Student: One loop of this target, a DUF1828 domain-containing protein, holds an aspartate that a nanobody's CDR3 meets with its backbone. What surrounds it?

The target sequence: MNFSKATITGMNGKQFTEYLTPFKDDVGDNVTFVYDTDIKAYTDDAYCMFELTNAGISDDYQHRIMQKVADKYGCKFSDDELLSNESTALLQAMLAVYAWIKLKEME

The starting nanobody: QVQLQESGGGLVQAGGSLRLSCATSTHTFSRYAMAWFRQAPGKEREFVAVLSSSGGRADYANSVKNRFTISRDNAKNTVYLQMNSLKPEDTAVYYCAAGPGFLELQDPNKVDNWGQGTQVTVSS

Folding the sequences together gives this model.
Amino acid sequence: MNFSKATITGMNGKQFTEYLTPFKDDVGDNVTFVYDTDIKAYTDDAYCMFELTNAGISDDYQHRIMQKVADKYGCKFSDDELLSNESTALLQAMLAVYAWIKLKEME
Amino acid sequence: QVQLQESGGGLVQAGGSLRLSCATSTHTFSRYAMAWFRQAPGKEREFVAVLSSSGGRADYANSVKNRFTISRDNAKNTVYLQMNSLKPEDTAVYYCAAGPGFLELQDPNKVDNWGQGTQVTVSS
């Protein structure tokens, strides 16, 4: 799956690839994810946890949600990040979290 | 958005130590990655250190490794930069930055939330 790419120039001149997708997160912004060359994986860069916090979800519940989503889509949840070697798996997990937030707001 | 207030800068002799603090205005501090940047006169703002929201991951510019330590105290909504073995080359205005992403925060062009800065001057 190919999306628009951008470069993040980080620590010590390291370059990470940010992918811009046409999908929307829980607040209507375009979903992005990053390839982290240090851990050699795609990551949400902890953005799903940030959005769960802004939605008022308790910390314990956030961790349970994230672990369930990671397990469902074959991602790893570590250090508040979703991680995957497969960008499509990561994106699907992220979209699931954002959809859950939107449904929760409707209650 | 989040408001950031740096403190702890000053004048110090080479080989000395300083600790910078950055207090935040937000009660959601525990979900922000936090970073320190610095800018010397006539130079671009450069990355110094970053700390993940959980505190479990940190990274440092090669020029400050083993001399500087970033840490956070979520109870006080504060991030710190402990600077040891200071050199004249460390002279700069130091800026605190915050954002959700550990990686995104490493690029100054992607940072939306800056503090006002605190001056550190290291005399030889």

Tutor: That is the target's D45, set between strands bearing F16, E18 and V34 and a helix bearing Y47, F50 and T53. Numbering is sequential along each chain, including the nanobody. Structures and changes in binding are all computed, not measured. Each round makes replacements in the reference, the best binder so far.

Student: What happens to binding in the T28A+E104R variant?

Tutor: It likely goes up, and this becomes the reference. In CDR3, E104 puts negative charge beside the target's D45. Arginine keeps the backbone hydrogen bond there, forms salt bridges with the target's E18 and D45, and reaches its T32, V34 and D44. In CDR1, alanine loosens contact with the target's T53, so the charge reversal is the likelier cause.

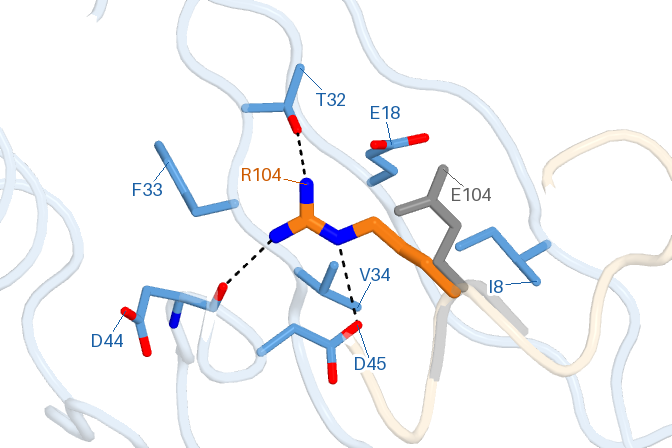
E104R near the target's E18, T32 and D45, with the old side chain gray, the new one orange and target residues blue. Each close-up shows one of several predicted models, with close polar atoms joined by dashes; only those that persist from model to model count as bonds in the text.

Student: Is binding lower or higher after Y32E+R104V?

Tutor: Much lower, as predicted. CDR1's position 32 still touches the target's F50, but V104 trades the salt bridges for contact with the target's I8, probably a poor exchange.

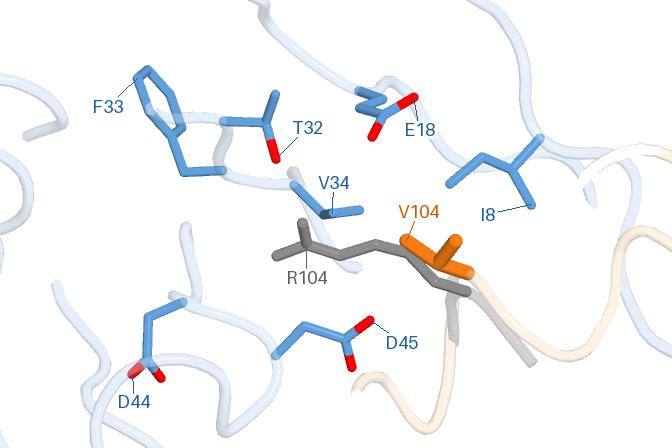
R104V with the target's I8, E18 and D45.

Student: Identify the impact of R57K+Q106Y.

Tutor: Predicted binding strength decreases sharply. In CDR2, lysine pairs with the target's E81 instead of D36. In CDR3, tyrosine leaves the target's G10 for N12 and K14, and glutamine's side-chain hydrogen bond to the target's M11 gives way to one between backbones. The binder's F47 and V50 also lose M11, suggesting a disturbed fit.

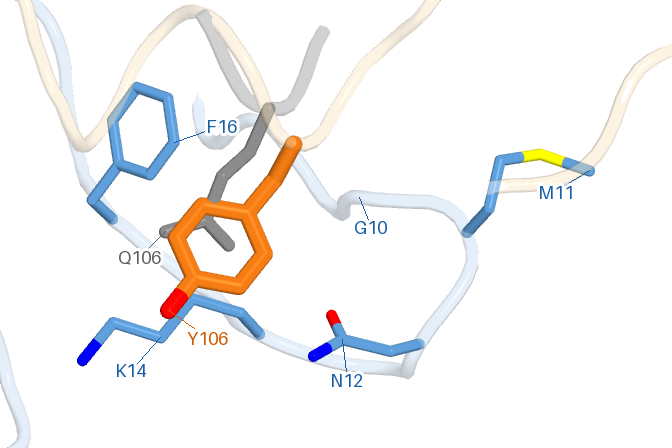
Q106Y with the target's G10, M11, N12 and K14.

Student: Weaker or stronger with R57K+R104N?

Tutor: Far weaker, by prediction. K57 again switches to the target's E81. Short, neutral N104 keeps only the backbone bond to the target's D45, and the lost salt bridges probably matter.

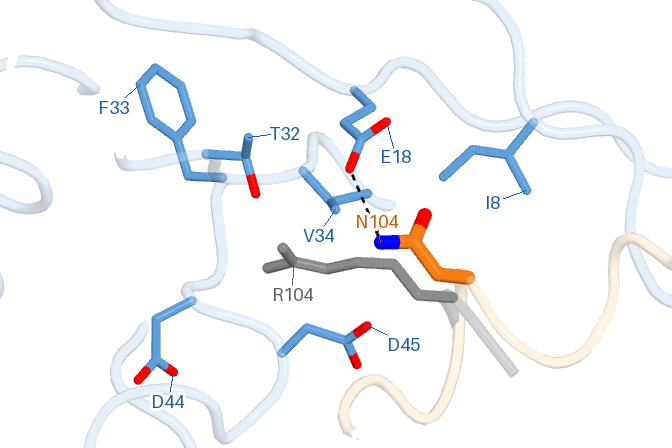
R104N with the target's E18, T32 and D45.

Student: What consequence does L103I+R104K+D107E have?

Tutor: Essentially none is predicted, so the reference stays. All lie in CDR3. Isoleucine keeps leucine's contacts with the target's F16, V34, D36 and D45, and glutamate rests against the target's I8. Lysine loses the D45 salt bridge but holds the target's E18 and T32, suggesting that a long, positive side chain is the main need.

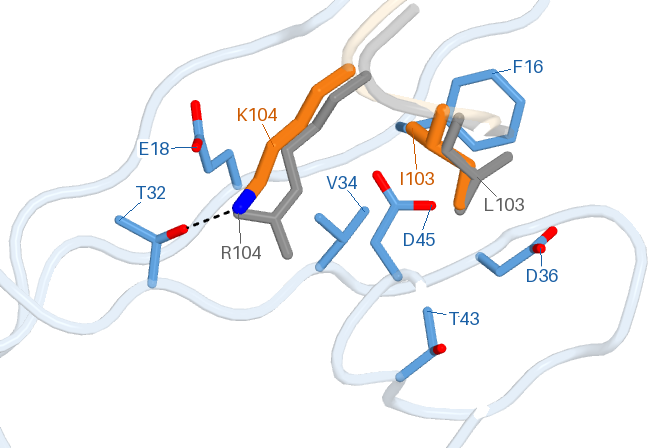
R104K+L103I with the target's F16, E18, V34 and D45.

Student: What happens with F102S+K110G?

Tutor: Binding likely goes down. Serine preserves position 102's backbone bond to the target's D45. Glycine, later in CDR3, removes a salt bridge to the target's E18, a plausible cost.

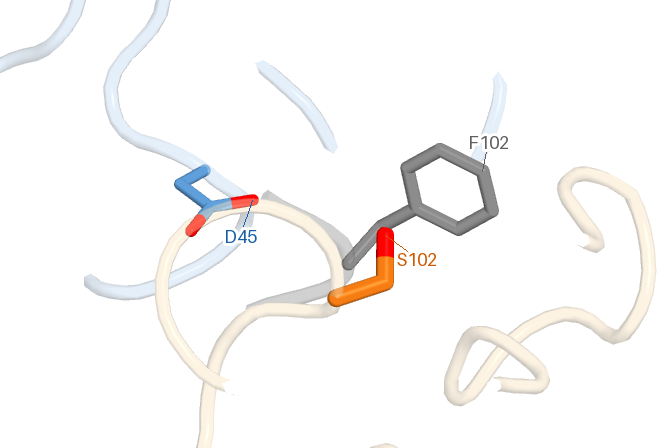
F102S beside the target's D45.

Student: Lower or higher after G99D+K110R?

Tutor: Predicted binding is higher, and both replacements join the reference. Glycine in CDR3 has no lasting contact, whereas aspartate hydrogen-bonds to the target's Y47, which the binder's R104 now touches too. R110 maintains the bridge to the target's E18. Either replacement could contribute.

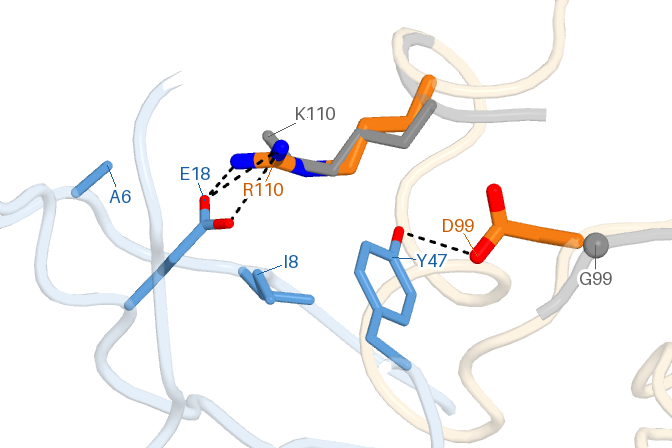
K110R+G99D with the target's E18 and Y47.

Student: What is the impact of R31Y+R110E?

Tutor: A large decrease in computed binding strength. CDR1's R31 lies along the target's M49, F50 and T53, hydrogen-bonds to its Q62, and pairs with its D59 and D80. Tyrosine retains only T53 contact and a hydrogen bond to that D59. E110 faces the target's E18 with like charge. Both probably hurt.

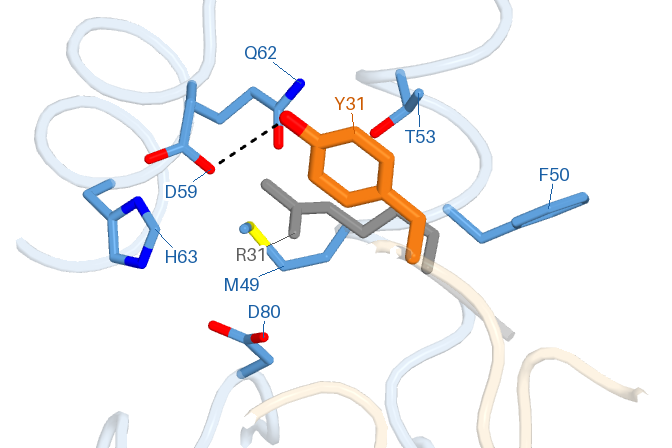
R31Y with the target's T53, D59, Q62 and D80.

Student: Weaker or stronger with V50L+S53E+F102L?

Tutor: Weaker, the prediction says. In CDR2, leucine loses valine's contact with the target's M11, while position 53 only grazes the target's A46 before and after. L102 keeps the backbone bond. Lost packing or added negative charge near the target's D80 may be responsible.

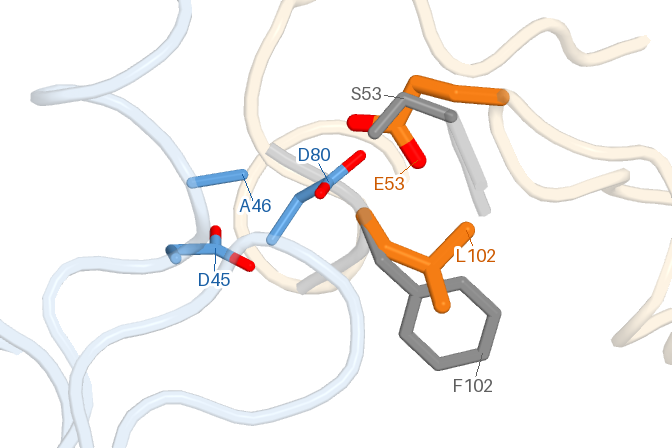
F102L+S53E with the target's D45, A46 and D80.

Student: What follows from Q106N+D107Y?

Tutor: Binding is expected to become much weaker. Asparagine, a carbon shorter than glutamine, loses the hydrogen bond to the target's M11 backbone and only brushes G10. Tyrosine gains contact with the target's I8, apparently without compensating.

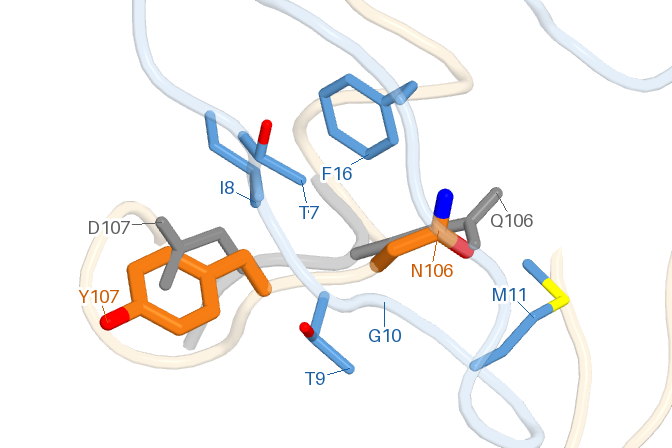
D107Y+Q106N with the target's I8, G10 and M11.

Student: What happens with R31Q+P100F?

Tutor: Binding likely goes down. Glutamine still touches the target's F50 and T53 but cannot form arginine's salt bridges. In CDR3, phenylalanine meets the target's Y47 and F50 as proline does, yet the binder's D99 loses its bond to Y47, perhaps through crowding.

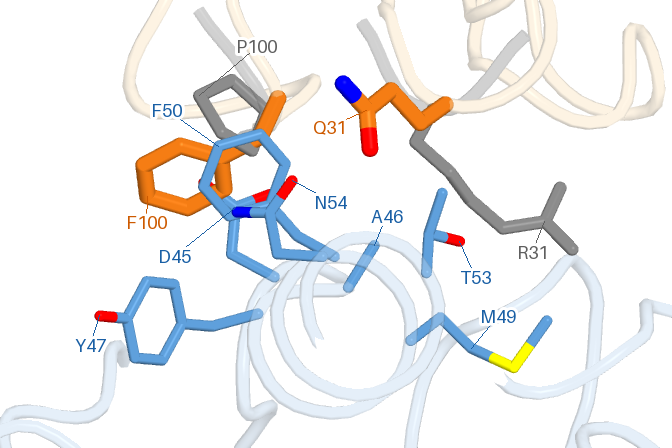
R31Q+P100F with the target's Y47, F50 and T53.

Student: Lower or higher after R104L+Q106I?

Tutor: Far lower, by prediction. Leucine touches the target's I8 and Y47, and isoleucine its I8, G10 and F16. The side-chain salt bridges and hydrogen bonds vanish, and hydrophobic contact seems unable to replace them.

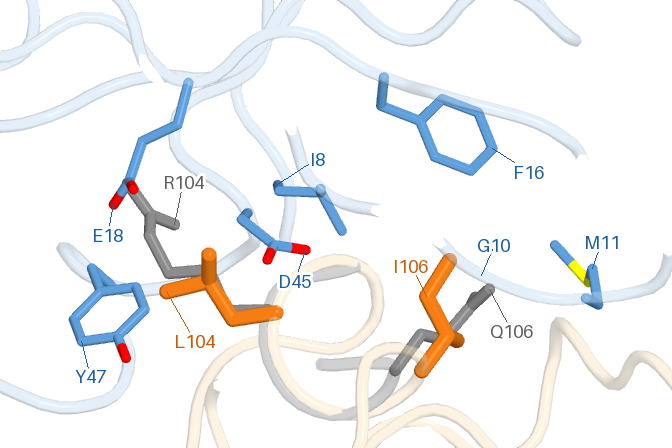
R104L+Q106I with the target's I8, M11, E18 and D45.

Student: Identify the impact of R31F+R57H+P100Y.

Tutor: Predicted binding strength falls steeply. Two salt-bridging arginines go, and a bulky ring replaces proline. The binder cannot be placed reliably, so there are no trustworthy new contacts to explain the result.

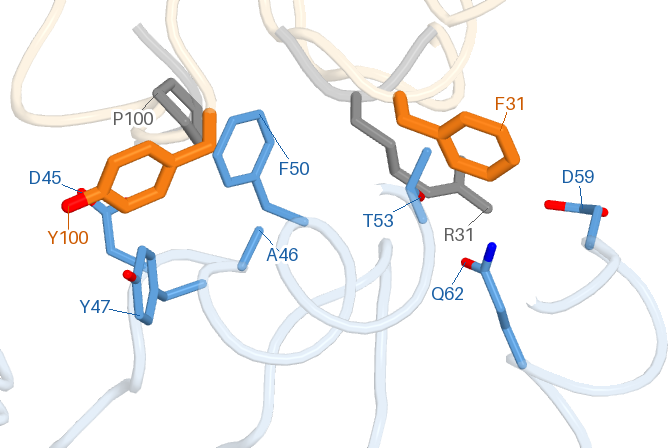
R31F+P100Y with the target's Y47, F50, T53 and D59.

Student: Weaker or stronger with P100E+R110S?

Tutor: Much weaker, as modelled. Glutamate still touches the target's Y47 and F50, but the binder's D99 again loses its hydrogen bond. Serine gives up the bridge to the target's E18. Both shift the binder's charge negative, which probably suits this acidic site poorly.

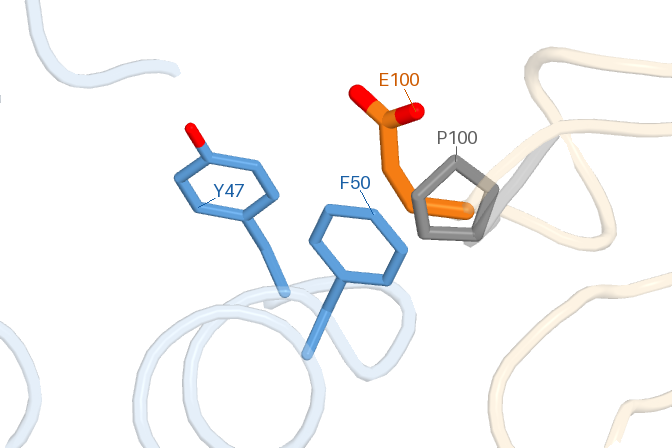
P100E with the target's Y47 and F50.

Student: What consequence does A28L+S54T+L103V have?

Tutor: Predicted binding becomes stronger, making this the reference. Leucine settles against the target's F50 and T53, where alanine hardly reaches. In CDR2, threonine keeps serine's contact with the target's D79, adding a hydrogen bond to it and contact with D80. V103 preserves leucine's contacts. The added contacts plausibly help, though none is tested alone.

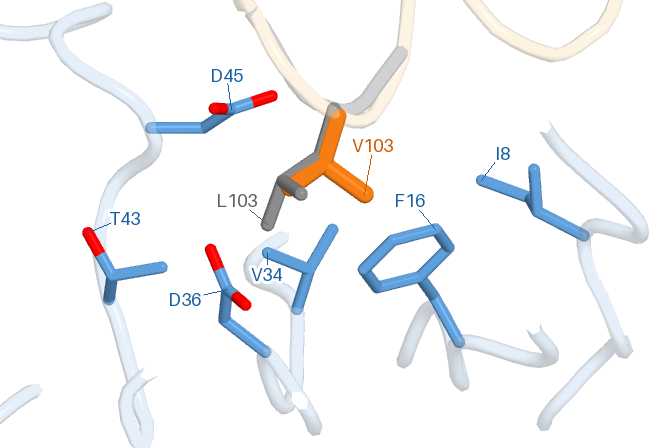
L103V with the target's F16, V34, D36 and D45.

Student: What happens with Y32L+R57H?

Tutor: Binding likely stays put, and the reference stands. Leucine takes over tyrosine's contact with the target's F50. Histidine loses the salt bridges to the target's D36, D38 and E81, so these look dispensable unless leucine compensates. That also cautions against blaming R57K for the earlier losses.

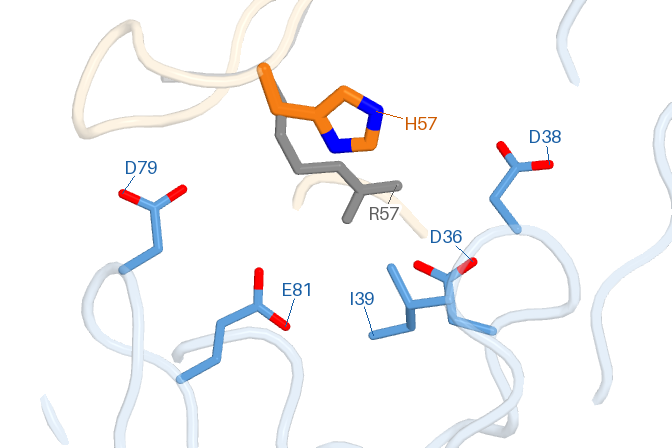
R57H with the target's D36, D38 and E81.

Student: Lower or higher after P100R+Q106Y+R110N?

Tutor: Much lower, in the prediction. R100 gains a salt bridge to the target's E51, but Y106 loses the bond to the target's M11 and N110 the bridge to its E18. Those losses seem to outweigh the gain.

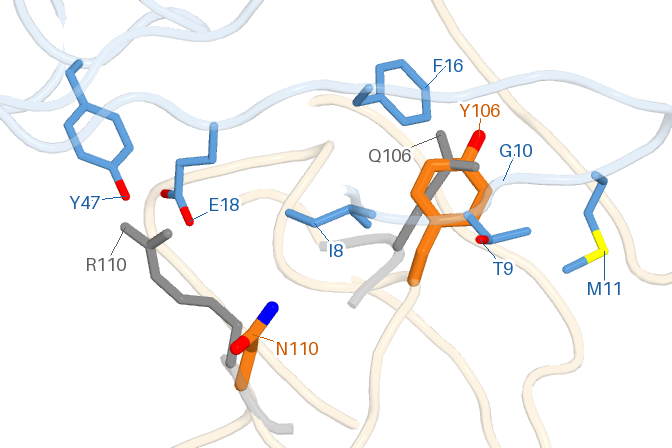
Q106Y+R110N with the target's M11, F16 and E18.

Student: What is the impact of D59F+R104F+D107Q?

Tutor: Computed binding strength decreases greatly. CDR2's position 59 still touches the target's M11 but loses its salt bridge to K14. Q107 keeps contact with the target's I8. F104 retains only its backbone bond, probably the main damage given the other uncharged variants there.

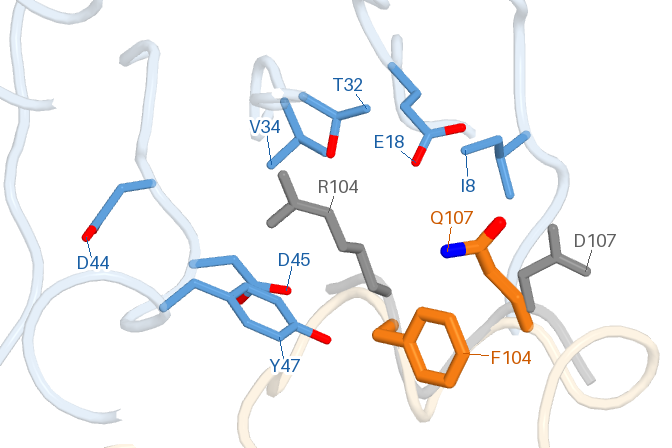
R104F+D107Q with the target's I8, E18 and D45.

Student: Weaker or stronger with R31T+D99K?

Tutor: Weaker, by prediction. Threonine touches the target's F50 and T53 without bridging to its D59 or D80, and lysine loses the bond to its Y47. Extra positive charge apparently needs a partner to help.

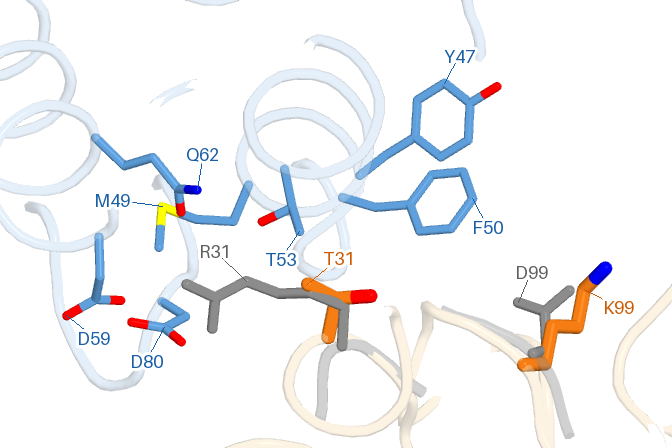
R31T+D99K with the target's Y47, T53, D59 and D80.

Student: Which design comes out best?

Tutor: The reference carrying T28L+S54T+G99D+L103V+E104R+K110R. Its predicted binding is far stronger than the start's, and its interface is modelled with confidence.

Its sequence: QVQLQESGGGLVQAGGSLRLSCATSTHLFSRYAMAWFRQAPGKEREFVAVLSSTGGRADYANSVKNRFTISRDNAKNTVYLQMNSLKPEDTAVYYCAADPGFVRLQDPNRVDNWGQGTQVTVSS

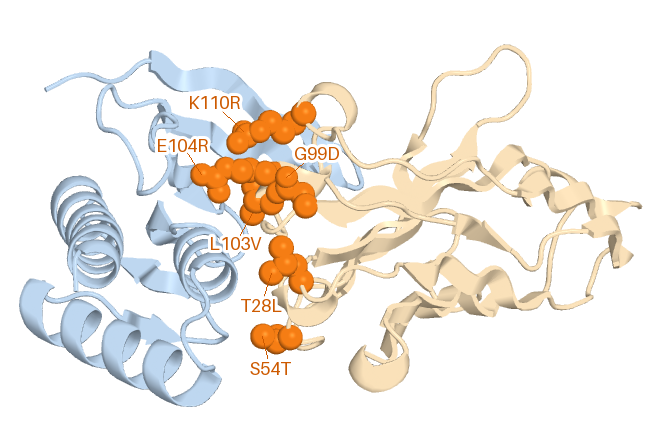
The final complex, target pale blue and binder pale orange, with side chains that differ from the start as orange spheres.

Student: What does this target want from a binder?

Tutor: The predictions favor a CDR3 backbone bonded to the target's D45, with long, positive side chains aimed at nearby acids: arginine or lysine at binder positions 104 and 110 for the target's E18, and arginine at 31 for its D59 and D80. They favor the binder's Q106 for reaching the target's M11 backbone, and an aliphatic residue at 103 against the target's F16 and V34. The binder's L28, T54, D99 and P100 suit the target's helix and D79 loop, while 57 appears more forgiving.

They disfavor uncharged or acidic residues at binder positions 31, 104 and 110, shorter or hydrophobic ones at 106, and replacing P100. These replacements all come in combinations, so the recurring patterns deserve more trust than any single round.